The target was a DNA-binding response regulator from the Bacteroidota/Chlorobiota group, possibly one domain of it.

Target sequence: MKKIRLLIIEDNRLLREGLTEVLKREPDFEVITAIQTDEKMLTKIQTSDIDVVLLDLGLQSYDSLDVVKLFRKNDKNVKMVLMGLFATHSEVLDFVECGVKGFILKNATVDDFLTTIRAVAKGEKVLPAYLTDSLFAQIIEQSLNGPEGERKIIESVQMTQREKEVIELIAEGLTNKEIGQKLYISPHTIKSHVHNILEKLTLHSRLQIAKYAHDKESSAINDEAG

Starting minibinder: SEADERYLARVDRRLSIISQVTKGSENLDLLNLILIALNLQLEQVHFRFSEKIRRGELSEEIREEVERILRRGREIRRMVIERIREVERRQ

Predicted structure:
């Protein structure tokens, strides 16, 4: 049975040792441990016996991106997995472009580590969910700020009449209680509509809904002035 | 599960949006952004469900929906690539 040969690069001793113990229990893993980044250790790792590297984002002495570049330069077959990400890290794309195949969030479970390591060892990519969410939010935002035709397409595909009414009242500054009074529905139902609107527009806050509605209104005013 | 159903519905809505925007857009920056986001979304769907499929942990209904969404996403990707070529030829 061919084992997945792992290298762990982690400066925190407790985490490094604990992760090693957990991963060693798996019959398909062989853990080759590294204690911390330094030049001697990185030179020693140049062997072709490593399948997957688990690299901590928060190294104390080195920039993790520079470590990725070093491994990519020395051995293109070694697959890199970055760990210790917060869900909001914006630098993930830089690592994707450098060839990192897997991403493990800071709050990951043991099962997340096992699943990610096995998938990456097979040649799959494991990308963080918030990267795609951010890109789709950007697509929606650019379309809403672009030609009226693109904006109208998004609006026609996504919004129910009730959701359109809620969007307008949010733009007027009404609370969920006030909106519920005007529309004869409970504030709880309004909260559900707001949630659905945020999902449909790939927005993250009520303020962004208000901005969406005001930008639409501003476009109409500008067209009249021209 | 309910979480899986909501996730797939969100992906499906995203696919509908980018399909319609792609048909009407002449903005290469937007079209290229769409292509990047679509590729990442399809890989994310694959990763989320491939292990559950291997373990037999998905209902037949959810498994069929995953397959439908991946197929739809690949078709839309082809359309985006073709649209990019069309716009590039006019520039």
């Amino acid at each position: 049975m061919k084992k997945i040969r792992l290298l762990i690069i982690e400066d925190n001793r407790l985490l490094r040792e604990g992760l090693t113990e957990v991963l060693k229990r798996e019959p398909d893993f062989e853990v080759i441990t590294a204690i911390q980044t330094d030049e001697k250790m990185l030179t020693k790792i140049q062997t072709s016996d490593i399948d997957v590297v688990l690299l901590d984002l928060g190294l104390q002495s080195y920039d993790s991106l520079d470590v990725v570049k070093l491994f990519r330069k020395n051995d293109k077959n070694v697959k890199m997995v970055l760990m210790g990400l917060f869900a909001t890290h914006s630098e993930v794309l830089d690592f994707v472009e450098c060839g990192v195949k897997g991403f493990i969030l800071k709050n990951a479970t043991v099962d997340d580590f096992l699943t990610t390591i096995r998938a990456v060892a097979k040649g799959e990519k494991v990308l963080p969910a918030y990267l795609t969410d951010s890109l789709f939010a950007q697509i929606i935002e650019q379309s809403l700020n672009g030609p009226e035709g693109e904006r109208k397409i998004i609006e026609s595909v996504q919004m129910t009449q009730r959701e359109k009414e809620v969007i307008e009242l949010i733009a007027e500054g009404l609370t969920n209680k006030e909106i519920g009074q005007k529309l004869y529905i409970s504030p709880h139902t309004i909260k559900s509509h707001v949630h659905n609107i945020l999902e449909k527009l790939t927005l993250h806050s009520r303020l962004q809904i208000a901005k969406y509605a005001h930008d639409k209104e501003s476009s109409a005013i500008n067209d009249e002035a021209g | 599960s309910e979480a899986d159903e909501r996730y797939l519905a969100r992906v499906d809505r995203r696919l509908s949006i980018i399909s319609q925007v792609t048909k009407g857009s002449e903005n290469l920056d937007l079209l290229n952004l769409i292509l990047i986001a679509l590729n990442l979304q399809l890989e994310q769907v694959h990763f989320r469900f491939s292990e559950k499929i291997r373990r037999g942990e998905l209902s037949e209904e959810i498994r069929e929906e995953v397959e439908r969404i991946l197929r739809r996403g690949r078709e839309i990707r082809r359309m985006v690539i073709e649209r990019i070529r069309e716009v590039e030829r006019r520039q």

All structures and binding effects here were computed rather than measured, and they may be mistaken.

For the variant with isoleucine in place of the binder's Val21, glutamate in place of Asn39 and asparagine in place of His46, we expected stronger binding than the starting design's. Position 21, on helix 1, lay against target Ile154 before and after, and the larger side chain may have filled that hydrophobic spot better. Neither helix 2 position held a steady contact, so the source of the gain was unclear. This variant became the template, the best design so far and the base for further mutations.

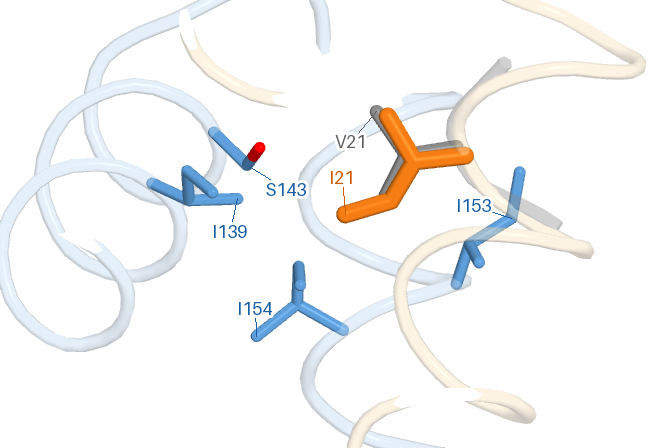
Isoleucine in place of Val21 near target Ile139, Ser143, Ile153 and Ile154, with the old side chain gray, the new one orange and target residues blue. Dashes in these pictures mark polar contacts in a single prediction; a bond that most other predictions lack is treated as absent in the text.

Phenylalanine in place of Ile21, valine in place of Ile36 and aspartate in place of Glu51: predicted binding was far looser than the template's. No reliable pose emerged, so there were no new contacts to read. The ring may have been too bulky beside target Ile154, or the shorter aspartate unable to keep Glu51's salt bridge to target Lys122. The template was kept.

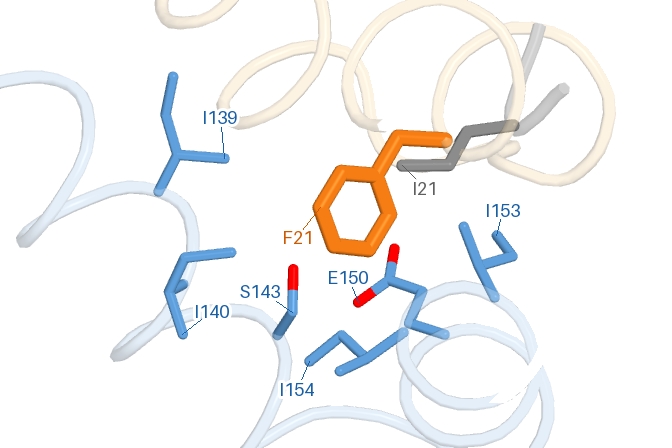
Phenylalanine in place of Ile21, with target Ile139, Ile153 and Ile154.

With asparagine in place of Ser16, phenylalanine in place of Leu40 and glycine in place of Glu43, the binder was predicted to bind far better. Leu40, on helix 2, had rested on target Leu127 and Leu131, whereas the ring spread across Val96, Phe103, Lys125, Val126 and Leu127. A broad aromatic side chain plausibly suited this largely hydrophobic patch, though it was not tested alone. Gly43 gave up most contact with target Lys125, which the binder's Glu39 took up, and position 16 still only grazed target Val157. All three mutations entered the template.

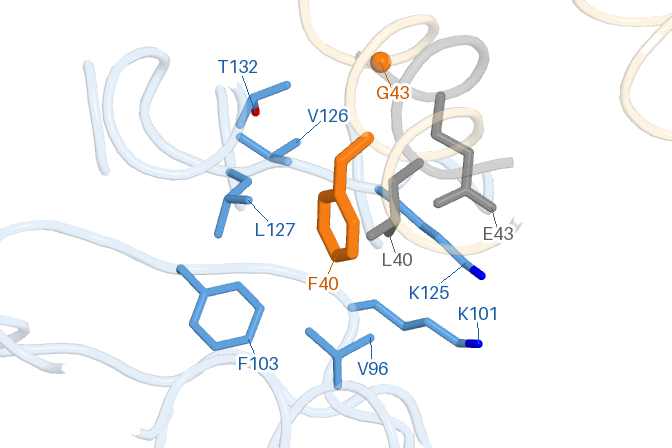
Phenylalanine in place of Leu40 and glycine in place of Glu43, with target Val96, Phe103, Lys125, Val126 and Leu127.

For tyrosine in place of Gln20, glutamine in place of Gly43 and leucine in place of Phe47, we expected weaker binding than the template's. Tyr20 added target Val157 to its contact with Ile153, and Gln43 lay against target Lys125. However, Leu47 kept only target Val126 and let go of Thr115, while the binder's Ile18 lost target Ile139. Those losses may have outweighed the gains, and the variant was dropped.

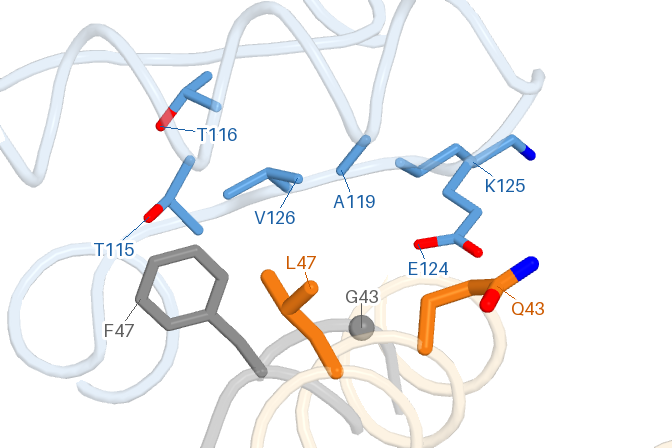
Leucine in place of Phe47 and glutamine in place of Gly43, with target Thr115, Lys125 and Val126.

Glutamate in place of Gln20, leucine in place of Ile36 and leucine in place of Phe40 gave a far looser binder in the prediction. Glu20 stayed on target Ile153, and Leu36 added target Leu135 to Leu93 and Val96. Leu40, though, retained only target Leu127 from the ring's wide footprint, the likeliest cause of the decline. The template stood.

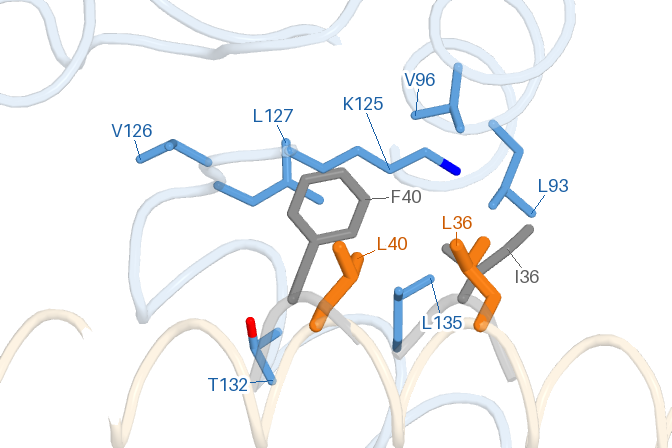
Leucine in place of both Phe40 and Ile36, with target Leu93, Val96, Leu127 and Leu135.

With asparagine in place of Arg14, lysine in place of Ile18 and valine in place of Leu33, the binder was predicted to bind far worse. The neutral Asn14 lost the salt bridge to target Asp133. Lys18 brought a charge beside target Phe136 and left Ile139, while the shorter Val33 traded target Leu93 and Gln138 for Glu97. The pose shifted, and a new bridge from the binder's Arg10 to target Asp133 apparently did not compensate. None of this was carried forward.

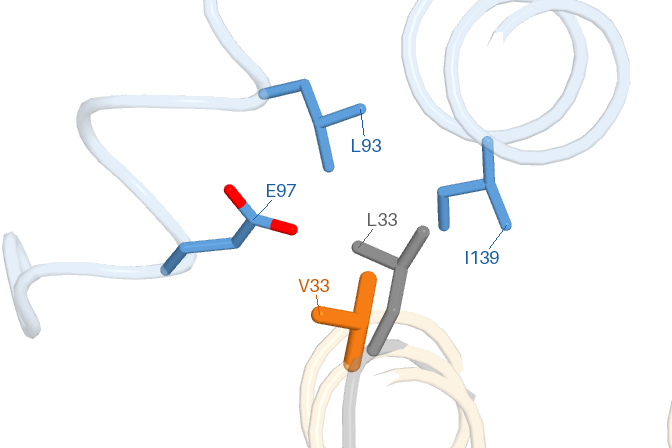
Valine in place of Leu33, with target Leu93, Glu97 and Ile139, the old binder overlaid on the new pose.

For leucine in place of Phe40, arginine in place of Gln41 and methionine in place of Phe47, we expected far weaker binding than the template's. The complex could not be modelled with confidence. Helix 2 had lost both rings, and a long, charged side chain may have fitted poorly where Gln41 had met target Thr132 and Phe136. The template was unchanged.

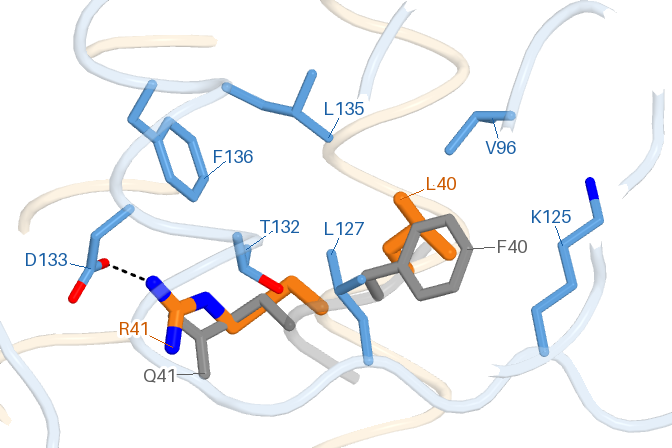
Leucine in place of Phe40 and arginine in place of Gln41, with target Leu127, Thr132 and Phe136.

Histidine in place of Arg13, lysine in place of Arg14 and leucine in place of Phe40: modelled binding was much looser. Lys14 preserved the salt bridge to target Asp133, but His13 only brushed target Lys200, on which the arginine had rested. Leu40 reached just target Val96 and Leu127, again suggesting that leucine covered too little of this patch. The variant was set aside.

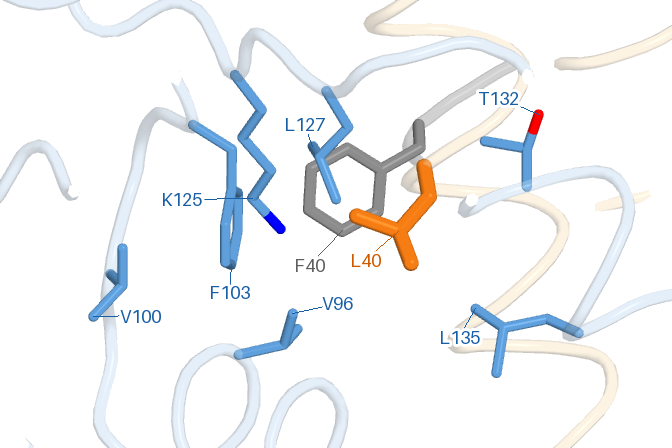
Leucine in place of Phe40, with target Val96, Phe103, Lys125 and Leu127.

With isoleucine in place of both Leu30 and Leu33, and valine in place of Gln44, the binder was predicted to bind far worse. Ile30 moved from target Ile139 to Gln142, and Ile33 exchanged target Leu93 and Gln138 for Glu97. Branching close to the backbone may have spoiled the fit that the leucines had. Val44 moved from target Ala129 to Leu127 and could not keep the glutamine's hydrogen bond to Thr132. The template was retained.

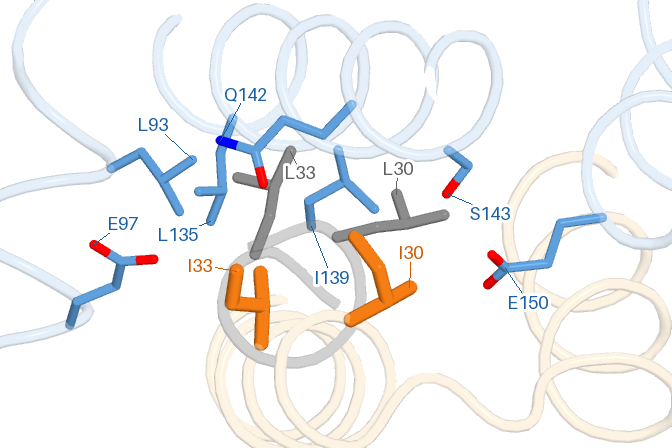
Isoleucine in place of Leu33 and Leu30, with target Leu93, Glu97, Ile139 and Gln142.

For leucine in place of Arg10, valine in place of Phe47 and glutamate in place of Arg74, we expected stronger binding than the template's. The contacts did not readily explain it. Leu10 lost a faint touch on target Asp133 and Glu199, Val47 kept target Thr115 but not Val126, and position 74, on helix 3, had no steady contact either way. The binder's Asn46 gained a hydrogen bond to target Glu124, while its Gln44 lost the one to target Thr132. Neither that bond nor a ring at 47 seemed essential, and this variant became the template.

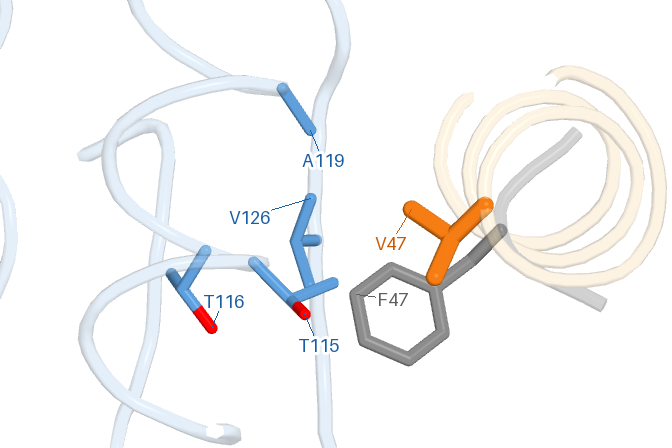
Valine in place of Phe47, with target Thr115, Thr116, Ala119 and Val126.

Glutamine in place of Arg13, valine in place of Ile34 and isoleucine in place of Glu39 left the binder far looser by prediction. Gln13 no longer reached target Lys200, while Val34 still met target Ile139. Ile39 stayed against target Lys125 but had no charge to sustain the glutamate's salt bridge. Lost reach and lost charge pairing could both have contributed, and the template stayed.

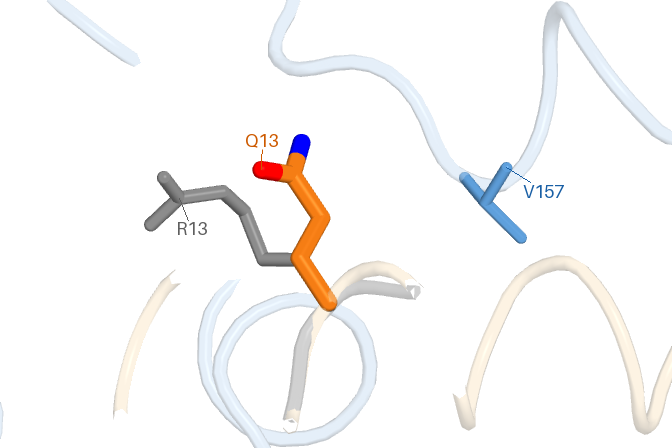
Glutamine in place of Arg13 near target Val157, the old binder overlaid on the new pose.

With asparagine in place of Glu39, isoleucine in place of Gln41 and phenylalanine in place of Asn46, the binder was predicted to bind far worse. The salt bridge from position 39 to target Lys125 disappeared, and Phe46 lay against target Glu124 without the hydrogen bond. Ile41 lost target Phe136 and hardly met Thr132. This stretch of helix 2 seemed to need well-matched polar groups more than added hydrophobicity. The variant was dropped.

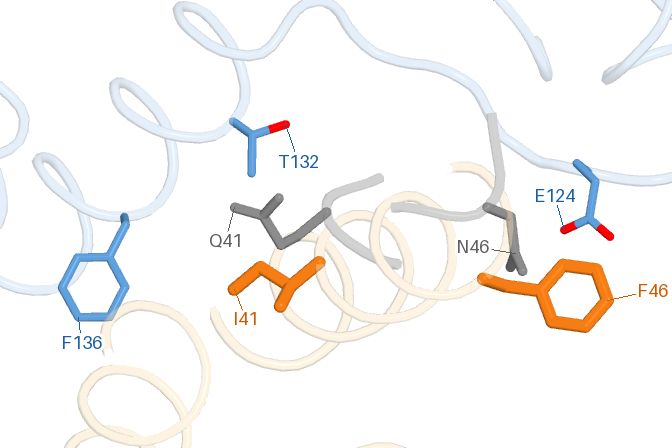
Isoleucine in place of Gln41 and phenylalanine in place of Asn46, with target Glu124, Thr132 and Phe136.

For serine in place of Ile17, glycine in place of Ile34 and leucine in place of Phe40, we expected far weaker binding, and no dependable pose was found. The isoleucines had covered target Val157, Gln158 and Ile139. Shrinking them along with the ring removed hydrophobic surface from both contacting helices, and glycine may also have loosened helix 2. The template was kept.

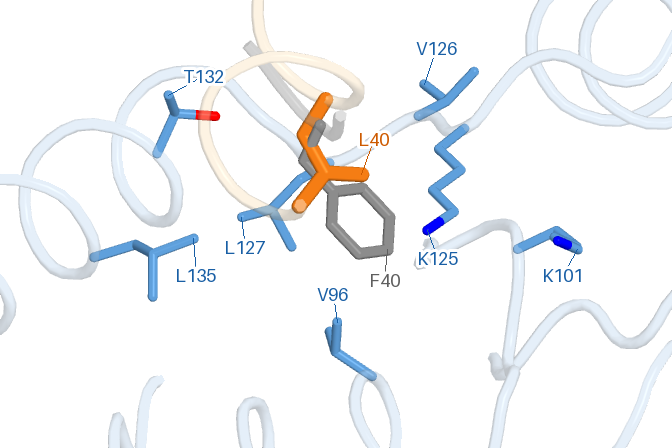
Leucine in place of Phe40, with target Val96, Lys125, Val126 and Leu127.

Histidine in place of Arg14, leucine in place of Asn16 and tyrosine in place of Ile21: computed binding was far looser than the template's. Leu16 reached target Lys200. Where Ile21 had by then made only light contact, Tyr21 hydrogen-bonded to target Glu150 and pressed on Ile153 and Ile154. Yet His14 lost the bridge to target Asp133, and the pose shifted, with the binder's Ile17, Ile18 and Gln20 each losing a partner. The new contacts probably came at the expense of the overall fit, and the mutations were not adopted.

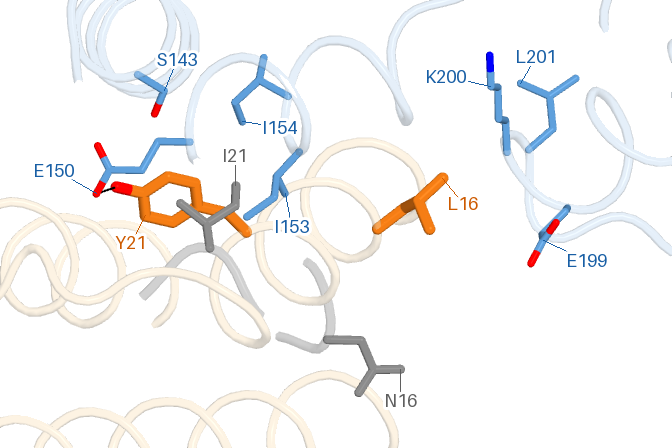
Tyrosine in place of Ile21 and leucine in place of Asn16, with target Glu150, Ile153, Ile154 and Lys200.

With leucine in place of Ile18, tyrosine in place of Ile21 and valine in place of Leu30, the binder was predicted to bind far worse. Leu18 kept target Phe136, but both it and Val30 lost Ile139, which plausibly weakened the hydrophobic seam. Tyr21 settled on target Ile140 this time, suggesting that the ring had no single good seat. The template stood.

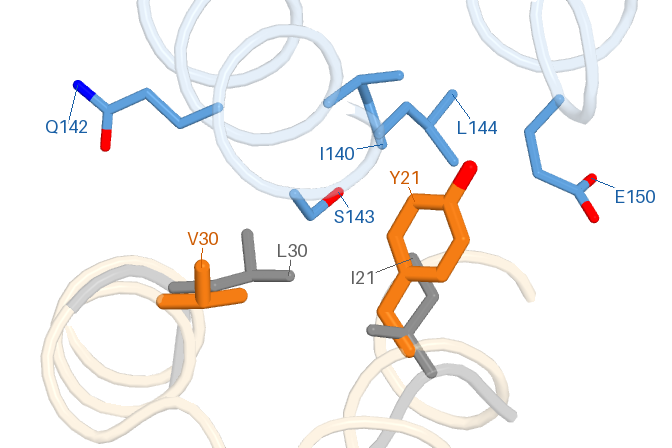
Tyrosine in place of Ile21 and valine in place of Leu30, with target Ile140, Gln142 and Ser143, the old binder overlaid on the new pose.

For arginine in place of Leu33, methionine in place of Phe40 and alanine in place of Val47, we expected much weaker binding. Arg33 formed a salt bridge to target Glu97 and a hydrogen bond to Gln142, but abandoned Leu93, Gln138 and Ile139. Met40 touched target Val96, Leu127 and Leu135 while missing Phe103, Lys125 and Val126, and Ala47 fell short of target Thr115. The new polar bonds apparently could not repay the lost packing, and the variant was set aside.

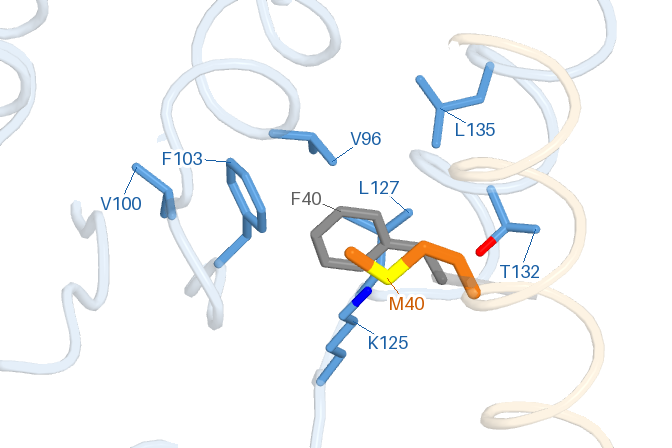
Methionine in place of Phe40, with target Val96, Phe103, Leu127 and Leu135.

Serine in place of Ile21, methionine in place of Phe40 and tryptophan in place of Leu42 gave a far looser predicted binder, with no trustworthy pose. Ile21 had made only light contacts, and Leu42 had merely skimmed target Glu124. Losing the ring at 40 was a reasonable suspect, though the small serine or bulky tryptophan could also have mattered. The template was unchanged.

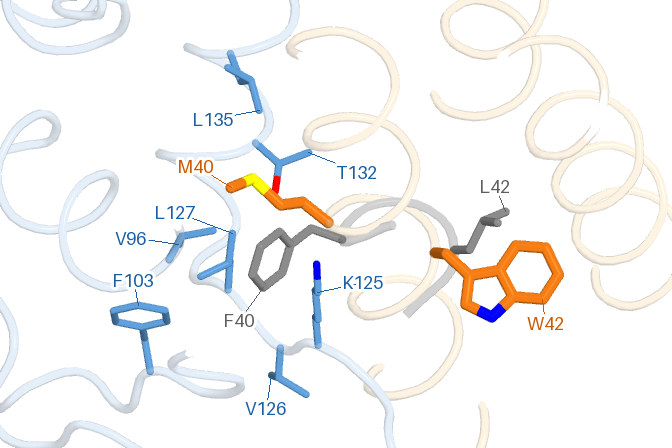
Methionine in place of Phe40 and tryptophan in place of Leu42, with target Val96, Phe103, Lys125 and Leu127.

With phenylalanine in place of Gln20, asparagine in place of Glu39 and leucine in place of Phe40, the binder was predicted to bind far worse. Phe20 kept target Ile153 and swapped Val157 for Ser156. Asn39 lost target Lys125 entirely, and Leu40 held only target Leu127, so the grip on this loop was probably the main casualty. The template was retained.

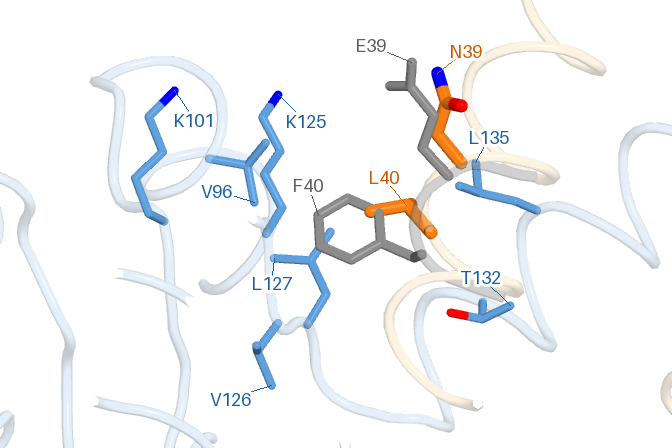
Leucine in place of Phe40 and asparagine in place of Glu39, with target Val96, Lys125, Val126 and Leu127.

The best design was therefore the template carrying Leu10, Asn16, Ile21, Glu39, Phe40, Gly43, Asn46, Val47 and Glu74. It had a confidently modelled interface and was predicted to bind far better than the starting design.

Final minibinder: SEADERYLALVDRRLNIISQITKGSENLDLLNLILIALEFQLGQVNVRFSEKIRRGELSEEIREEVERILRRGEEIRRMVIERIREVERRQ

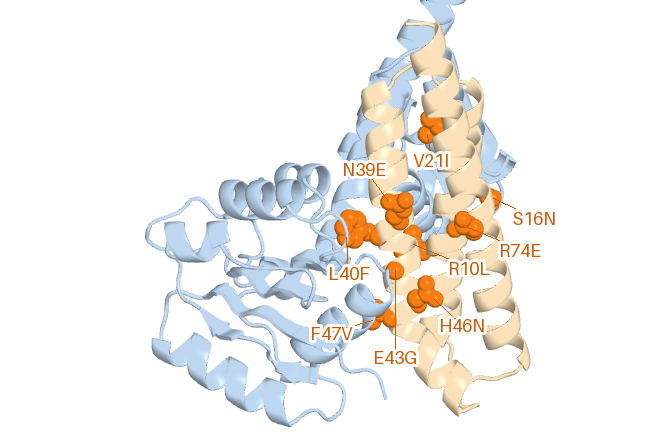
The whole final complex, with the target pale blue, the binder pale orange and side chains that differed from the start as orange spheres.

The predictions most consistently favored phenylalanine at binder position 40, spanning target Val96, Phe103 and Lys125 to Leu127. Every variant that replaced it with leucine or methionine fared far worse, although each carried other mutations. They also favored a hydrophobic seam of Ile18, Leu30, Leu33, Ile34 and Ala37 along target Leu135, Phe136 and Ile139, with the binder's Ile36 on target Val96 and its Ile17 and Gln20 near target Val157.

Around that core, the favored pairings were Arg14 with target Asp133, Glu39 with target Lys125, Asn46 with target Glu124, Gln41 with target Thr132 and Phe136, and the long Arg13 with target Lys200. Valine sufficed at binder position 47. The changes to avoid, on this computed evidence, were rings or serine at 21, neutral residues at 14 or 39, and shorter, differently branched or charged side chains in the seam, even when they offered a new polar bond.